A binder to the DUF4440 domain-containing protein from Trichoplax faced a chemically mixed site, in which helices, strands and loops placed charged groups and exposed backbone beside nonpolar side chains. Covering such a surface displaces water, and the polar groups left underneath need new partners if the cost is to be repaid. This problem was explored by mutating a nanobody, each step starting from the best design so far. All structures and binding effects described here were predicted by computation, and none should be taken as an experimental result.

The target sequence was: MASGSESDIGDKISKASKKFHDTLNSNNLDEIKSMYTSDATLMPHGYESVIGNEAITEFYRSLKREGATHGKVSMVEWGAIGHDLLFERGTFTVYTKEGVPIDVGKYVTIWKEIDQELKAYIDIANSNSRNSSN

The starting nanobody sequence was: QVQLVESGGGLVQPGGSLRLSCVDSRSISSYIRLNWYRQAPGKERELVAALILHSYTKYADSVKGRFTISRDNAKNTVYLQMRDLKPEDTAVYYCNLRDILTGENTPWGQGTQVTVSS

Predicted complex (target, then binder):
């Protein structure tokens, strides 16, 4: 009899998500590479897709360089979509080092289980912002 | 070879408006930071406006409230809308874009001249 399966999934996602976002908020972005699959895709609002964990790491390094220093997320929903694929969706806010909010939006992350670890496989962010060319 | 083409400059009276355009051979969705600079005779090139990420903007104090930077991904164009132009806005205007992945800026183009005089 399988028991605790849904609780186990939620715990896995929560742990992976927390570790991922704590790592993003730190100055140690080299660990981000290992938190994505090697063939992962990041889909940031307003930019072309960023393919591969090396390129994704450089994308986050560029964000930090430009002053998008840290973020907060609130997970809204999670679940399984296949035997090794899990999803999470939620909201985010990105801040400057002075604490000024510069982006607010929502996201979906598809997690892939590899060797009993969750790694981000597909990651999409969609800003709520309205700029003058929308 | 990356070549930016700035356009839309001209001669305008004080209080007038111009919209500058910048077109690049690469998709502007490849750049994390979109900048407009200007250089007046005898002065150093200065940052006028920046668009970072997709909506985070910065402006020089001298142009706040008068200039607006924007982008149109479909037209592959970066804009600088200039309103309430003043003689001190007279300069050659350059766009300069920073690559998402390499962190390298585009080479400087020829720029577009804006002249504000009566």

Residues were numbered sequentially along each chain, without an antibody numbering scheme. In the starting model, the nanobody's three binding loops, CDR1, CDR2 and CDR3, converged on Tyr47 in a loop of the target and on a helical stretch that included Phe59, Ser62 and Glu66. CDR2 also reached the target's strands around Asp103.

## Step 1: position 103 in CDR3

The predicted verdict on mutating glycine 103 to phenylalanine was improved binding. The glycine had only grazed the target's Arg65, whereas the phenylalanine lay against Ser62, Arg65 and Glu66 along the helix. Although these residues are polar, arginine and glutamate have hydrocarbon stems on which a ring can rest, and covering them probably supplied the gain. Phe103 was carried forward.

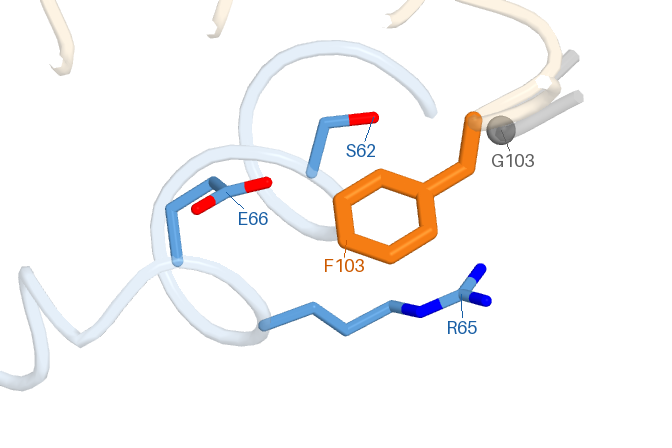
Glycine 103 to phenylalanine beside the target's Ser62, Arg65 and Glu66, with the old side chain in gray, the new one in orange and target residues in blue, as in all the close-ups. In every panel, a dashed line is a polar contact in that particular model; a bond that most other predictions lack is treated as absent in the text.

## Step 2: position 33 in CDR1

The computed effect of mutating arginine 33 to tyrosine was strongly unfavorable. The arginine had packed against the target's Glu66 and formed a salt bridge with it. The variant could not be placed reliably on the target, so its contacts were unknown, but a neutral tyrosine would have been unable to preserve the charge pairing. Arg33 was retained.

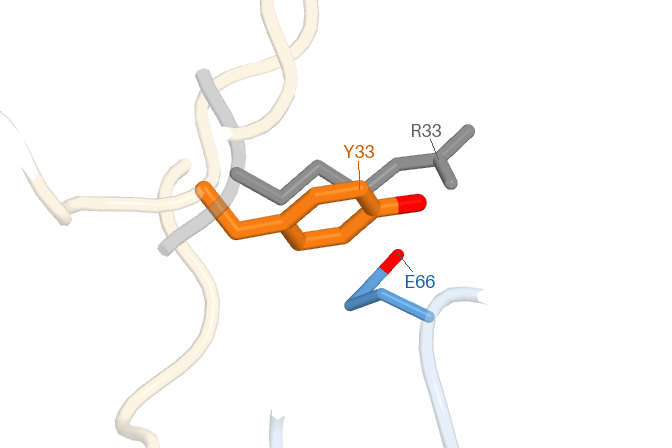
Arginine 33 to tyrosine near the target's Glu66, with the variant laid onto the earlier design's pose.

## Step 3: position 103 in CDR3

For phenylalanine 103 to glutamate, the predicted change in binding was a large decrease. The glutamate exchanged the ring's packing for a hydrogen bond to the target's Ser62 and a salt bridge with Arg65. Elsewhere, the binder's Ser29 lost its hydrogen bonds to the backbone of the target's Gly46 and Glu48. Exposed polar contacts compete with water and may have been poor compensation, particularly with the new negative charge close to the target's Glu66. Phenylalanine stayed.

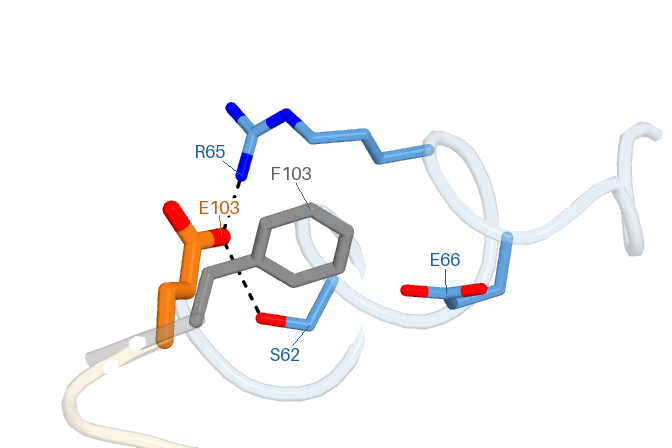
Phenylalanine 103 to glutamate, shown with the target's Ser62, Arg65 and Glu66.

## Step 4: position 53 in CDR2

Substituting leucine 53 to serine sharply reduced the modelled affinity. The leucine had rested on the target's Leu63 while its backbone hydrogen-bonded to Tyr47. No dependable binding arrangement emerged for the variant. Serine has the same backbone groups, so the likelier cause was the loss of nonpolar bulk, which may also have held the loop in place. Leu53 was kept.

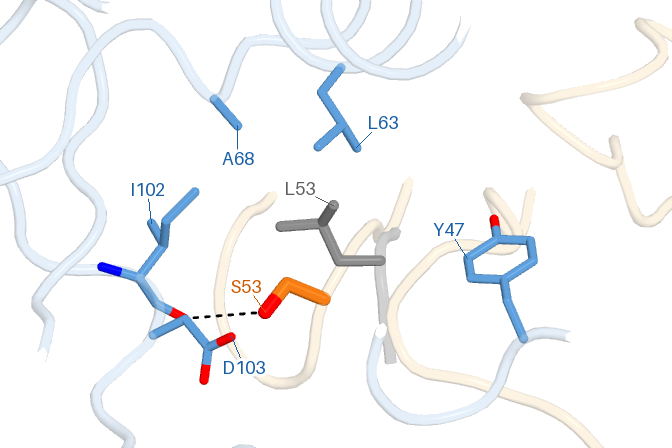
Leucine 53 to serine among the target's Tyr47, Leu63, Ala68, Ile102 and Asp103.

## Step 5: position 98 in CDR3

Mutating arginine 98 to asparagine appeared, in the prediction, to impair binding severely. Like Arg33, this arginine had formed a salt bridge with the target's Glu66. The variant's position on the target was uncertain, but asparagine is short and uncharged and presumably could not complement the carboxylate in the same way. The mutation was discarded.

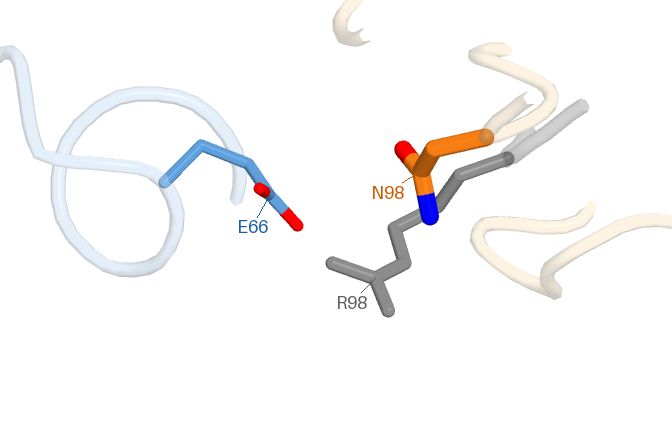
Arginine 98 to asparagine, shown with the target's Glu66.

## Step 6: position 55 in CDR2

The serine 55 to arginine variant was expected to bind more tightly than the best design so far. The serine had hydrogen-bonded to the target's Ser129. The longer arginine instead reached a strand, forming a salt bridge with the target's Asp103 and a hydrogen bond to the backbone of Ile102.

Its neighbors in the binder adjusted as well. His54 gave up its hydrogen bond to Asp103 and its packing on His45 and Ser127, and bonded to the backbone of the target's Gly46, while Leu53 gained packing on Glu66 and Ala68. The benefit probably reflected a charged partner for the aspartate together with this resettling of the loop. Arg55 was carried forward.

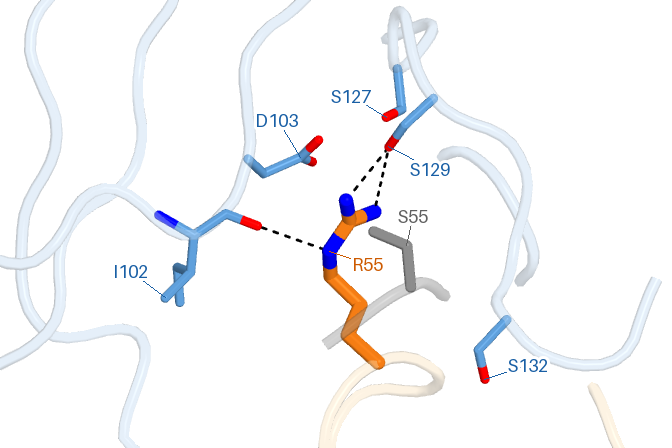
Serine 55 to arginine, with the target's Ile102, Asp103, Ser127, Ser129 and Ser132.

## Step 7: position 29 in CDR1

For serine 29 to glycine, the computed verdict was stronger binding. The serine had packed on the target's Tyr47 and Glu48 and hydrogen-bonded to the backbone of Gly46. Glycine kept only the existing backbone-to-backbone hydrogen bond with Glu48, although the binder's Ser27 now packed on that residue too. The contacts alone did not readily explain the gain; glycine's conformational freedom may have let the two loops meet with less strain. Gly29 was adopted.

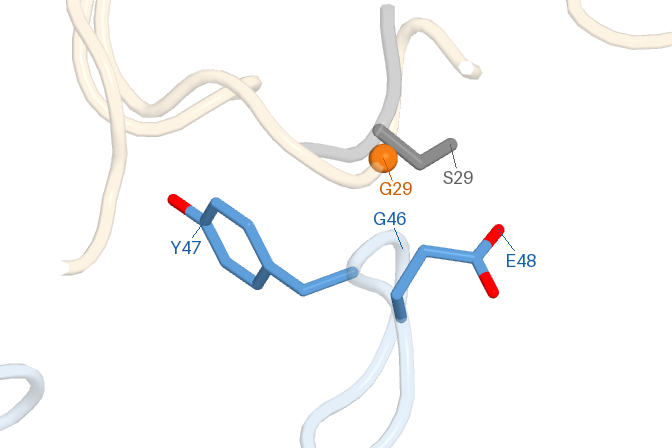
Serine 29 to glycine beside the target's Gly46, Tyr47 and Glu48.

## Step 8: position 31 in CDR1

The predicted effect of tyrosine 31 to aspartate was highly unfavorable. The tyrosine had made only marginal contact with the target's Tyr47, too little to account for the result, and the variant yielded no trustworthy model of the complex. The ring may have supported the binder's own loop, or an added negative charge may have been unwelcome near an acidic site. Tyr31 remained.

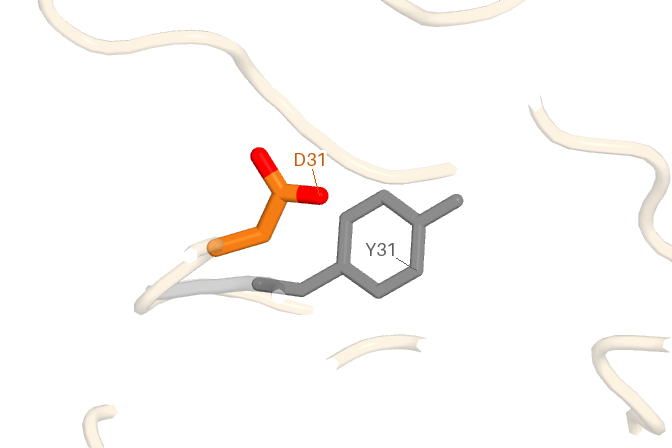
Tyrosine 31 to aspartate, laid onto the earlier design's pose, with no target residue near enough to be drawn.

## Step 9: position 98 in CDR3

For arginine 98 to lysine, the modelled change in binding was essentially none. The salt bridge with the target's Glu66 disappeared, and the lysine scarcely reached that residue. Set against the asparagine result, this suggested that a long, positively charged side chain mattered more here than the particular bridge. With no clear gain, the design kept Arg98.

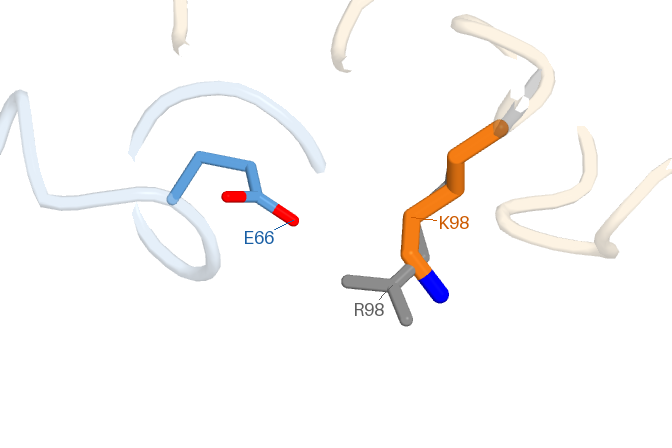
Arginine 98 to lysine near the target's Glu66.

## Step 10: position 101 in CDR3

The leucine 101 to phenylalanine mutation greatly reduced the predicted affinity. Leucine had fitted against the target's Ala55 and Phe59; the ring kept Ala55 but touched Val50 in place of Phe59. The binder's Tyr56 gained packing on the target's Ile102, while His54 lost its hydrogen bond to the Gly46 backbone. The larger, rigid side chain seemed to suit this nonpolar patch poorly and to disturb the wider interface. Leu101 was retained.

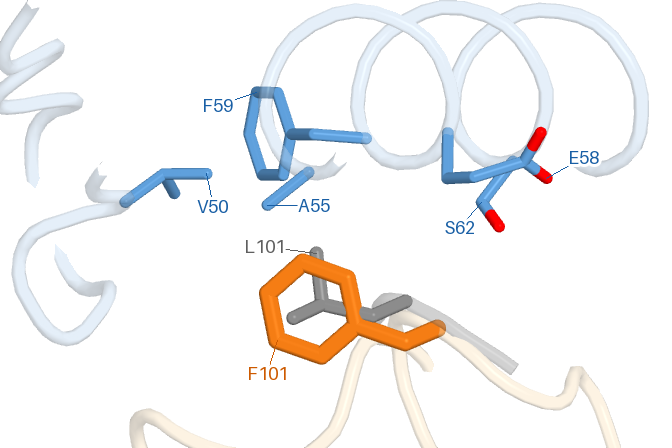
Leucine 101 to phenylalanine among the target's Val50, Ala55, Glu58, Phe59 and Ser62.

## Step 11: position 51 in CDR2

Leucine 51 to valine appeared to have little effect on computed binding. Leucine had touched Ser133 near the target's C-terminus, and the shorter valine made no persistent contact. The binder's Arg55 also lost its hydrogen bond to the backbone of the target's Ile102. Neither interaction therefore seemed essential. The mutation offered no advantage and was not carried forward.

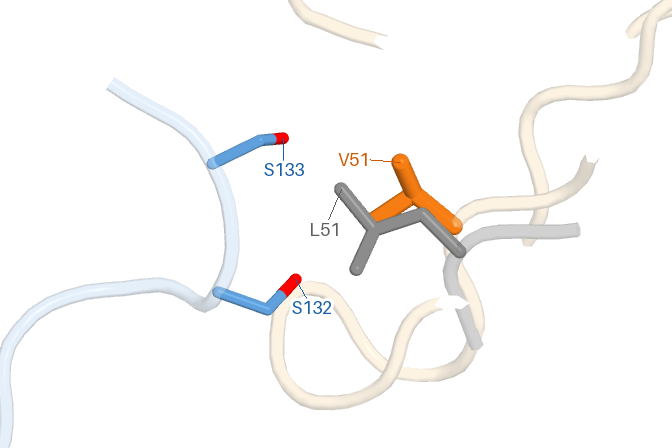
Leucine 51 to valine, with the target's Ser132 and Ser133.

## Step 12: position 33 in CDR1

The arginine 33 to methionine variant was expected to bind far less tightly than the best design so far. Methionine could in principle imitate arginine's packing on the target's Glu66, but not its salt bridge, and no convincing bound arrangement was obtained. As both an aromatic and a flexible neutral replacement had fared badly, the charged group was probably what this position required. Arg33 stayed.

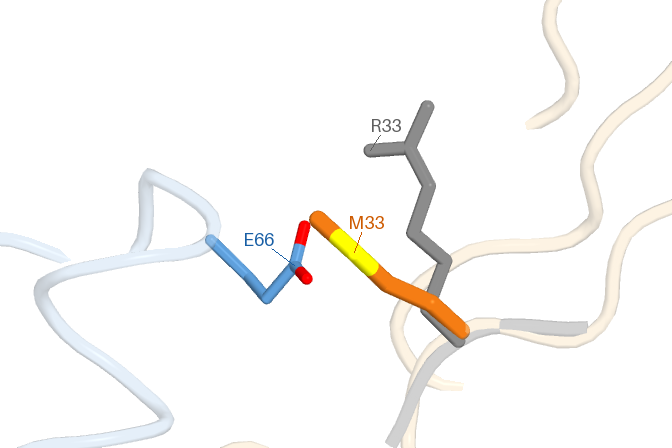
Arginine 33 to methionine, laid onto the earlier design's pose beside the target's Glu66.

## Step 13: position 103 in CDR3

The predicted verdict on phenylalanine 103 to isoleucine was much weaker binding. The ring had covered the target's Ser62, Arg65 and Glu66, and without it the binder's placement became doubtful. Hydrophobicity alone was apparently insufficient. Taken with the glycine and glutamate results, this pointed to a preference for a broad, flat side chain on the helix, and Phe103 was kept.

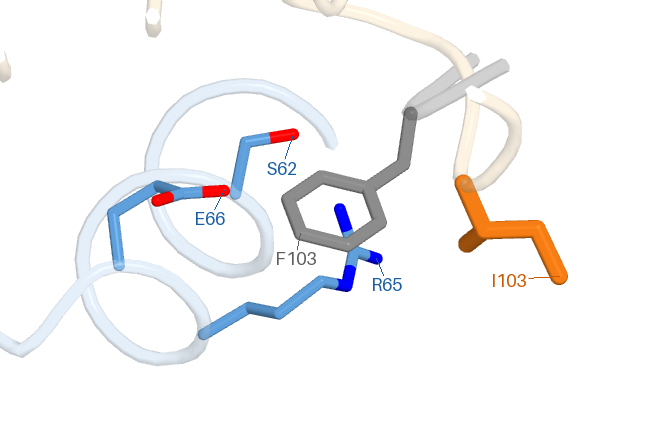
Phenylalanine 103 to isoleucine, shown with the target's Ser62, Arg65 and Glu66.

## Step 14: position 29 in CDR1

The modelled effect of glycine 29 to arginine was unfavorable. The arginine preserved the backbone hydrogen bond with the target's Glu48 and added packing on Gly46, Tyr47 and Glu48, but formed no salt bridge. Both serine and arginine thus touched more of the target than glycine and fared worse, consistent with a position where backbone fit outweighed side-chain contact. Gly29 remained.

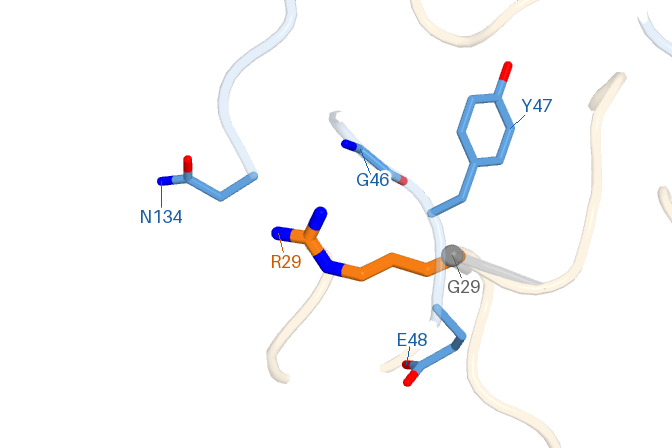
Glycine 29 to arginine, with the target's Gly46, Tyr47, Glu48 and Asn134.

## Step 15: position 27 in CDR1

For serine 27 to leucine, the predicted change in binding was a decrease. Serine had both packed on the target's Glu48 and hydrogen-bonded to it, whereas leucine kept only the packing. Replacing a hydroxyl partner with hydrocarbon probably left the glutamate less well satisfied. Ser27 was retained.

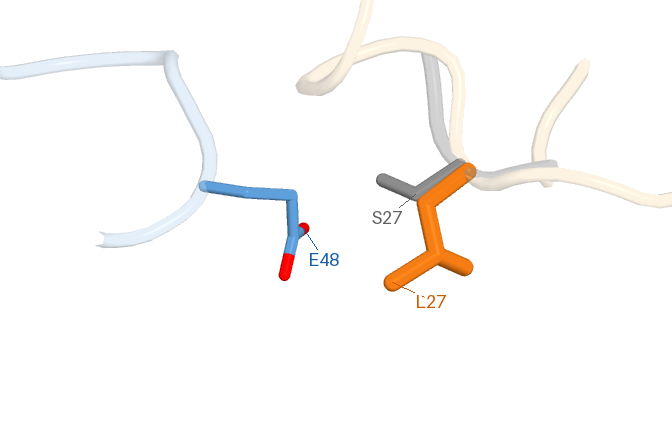
Serine 27 to leucine beside the target's Glu48.

## The final design

The best design overall was the one reached in step 7, combining glycine 103 to phenylalanine, serine 55 to arginine and serine 29 to glycine. It was predicted to bind far better than the starting nanobody, and its interface was modelled with confidence.

Its sequence was: QVQLVESGGGLVQPGGSLRLSCVDSRSIGSYIRLNWYRQAPGKERELVAALILHRYTKYADSVKGRFTISRDNAKNTVYLQMRDLKPEDTAVYYCNLRDILTFENTPWGQGTQVTVSS

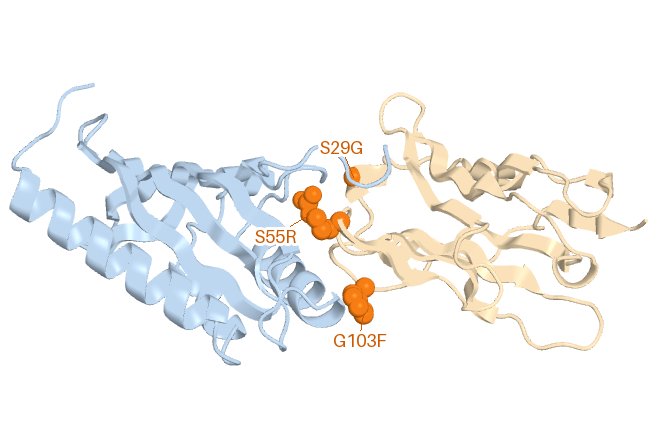
The whole final complex, with the target in pale blue, the binder in pale orange and the side chains that differ from the start as orange spheres.

## What the target required

The predictions favored positive charge facing the target's acidic residues. Around Glu66, this meant arginine at binder position 33 and either arginine or lysine at 98; opposite the target's Asp103, it meant arginine at 55. On the helical surface they favored particular nonpolar shapes: leucine at 53 against Leu63, leucine at 101 against Ala55 and Phe59, and phenylalanine at 103 across Ser62, Arg65 and Glu66. The binder's Ile32 and Ile100 also packed on the target's Tyr47 and the helix, but were never varied. Along the target loop bearing Glu48, small residues were preferred, with glycine at 29 pairing through its backbone and serine at 27 providing a hydrogen bond. Position 51 tolerated a smaller side chain.

The predictions argued against neutral replacements at 33 and 98, a small polar residue at 53, a ring at 101, glutamate or isoleucine at 103, and bulky residues at 27 and 29. They also disfavored aspartate in place of Tyr31, even though that residue lay almost out of the target's reach.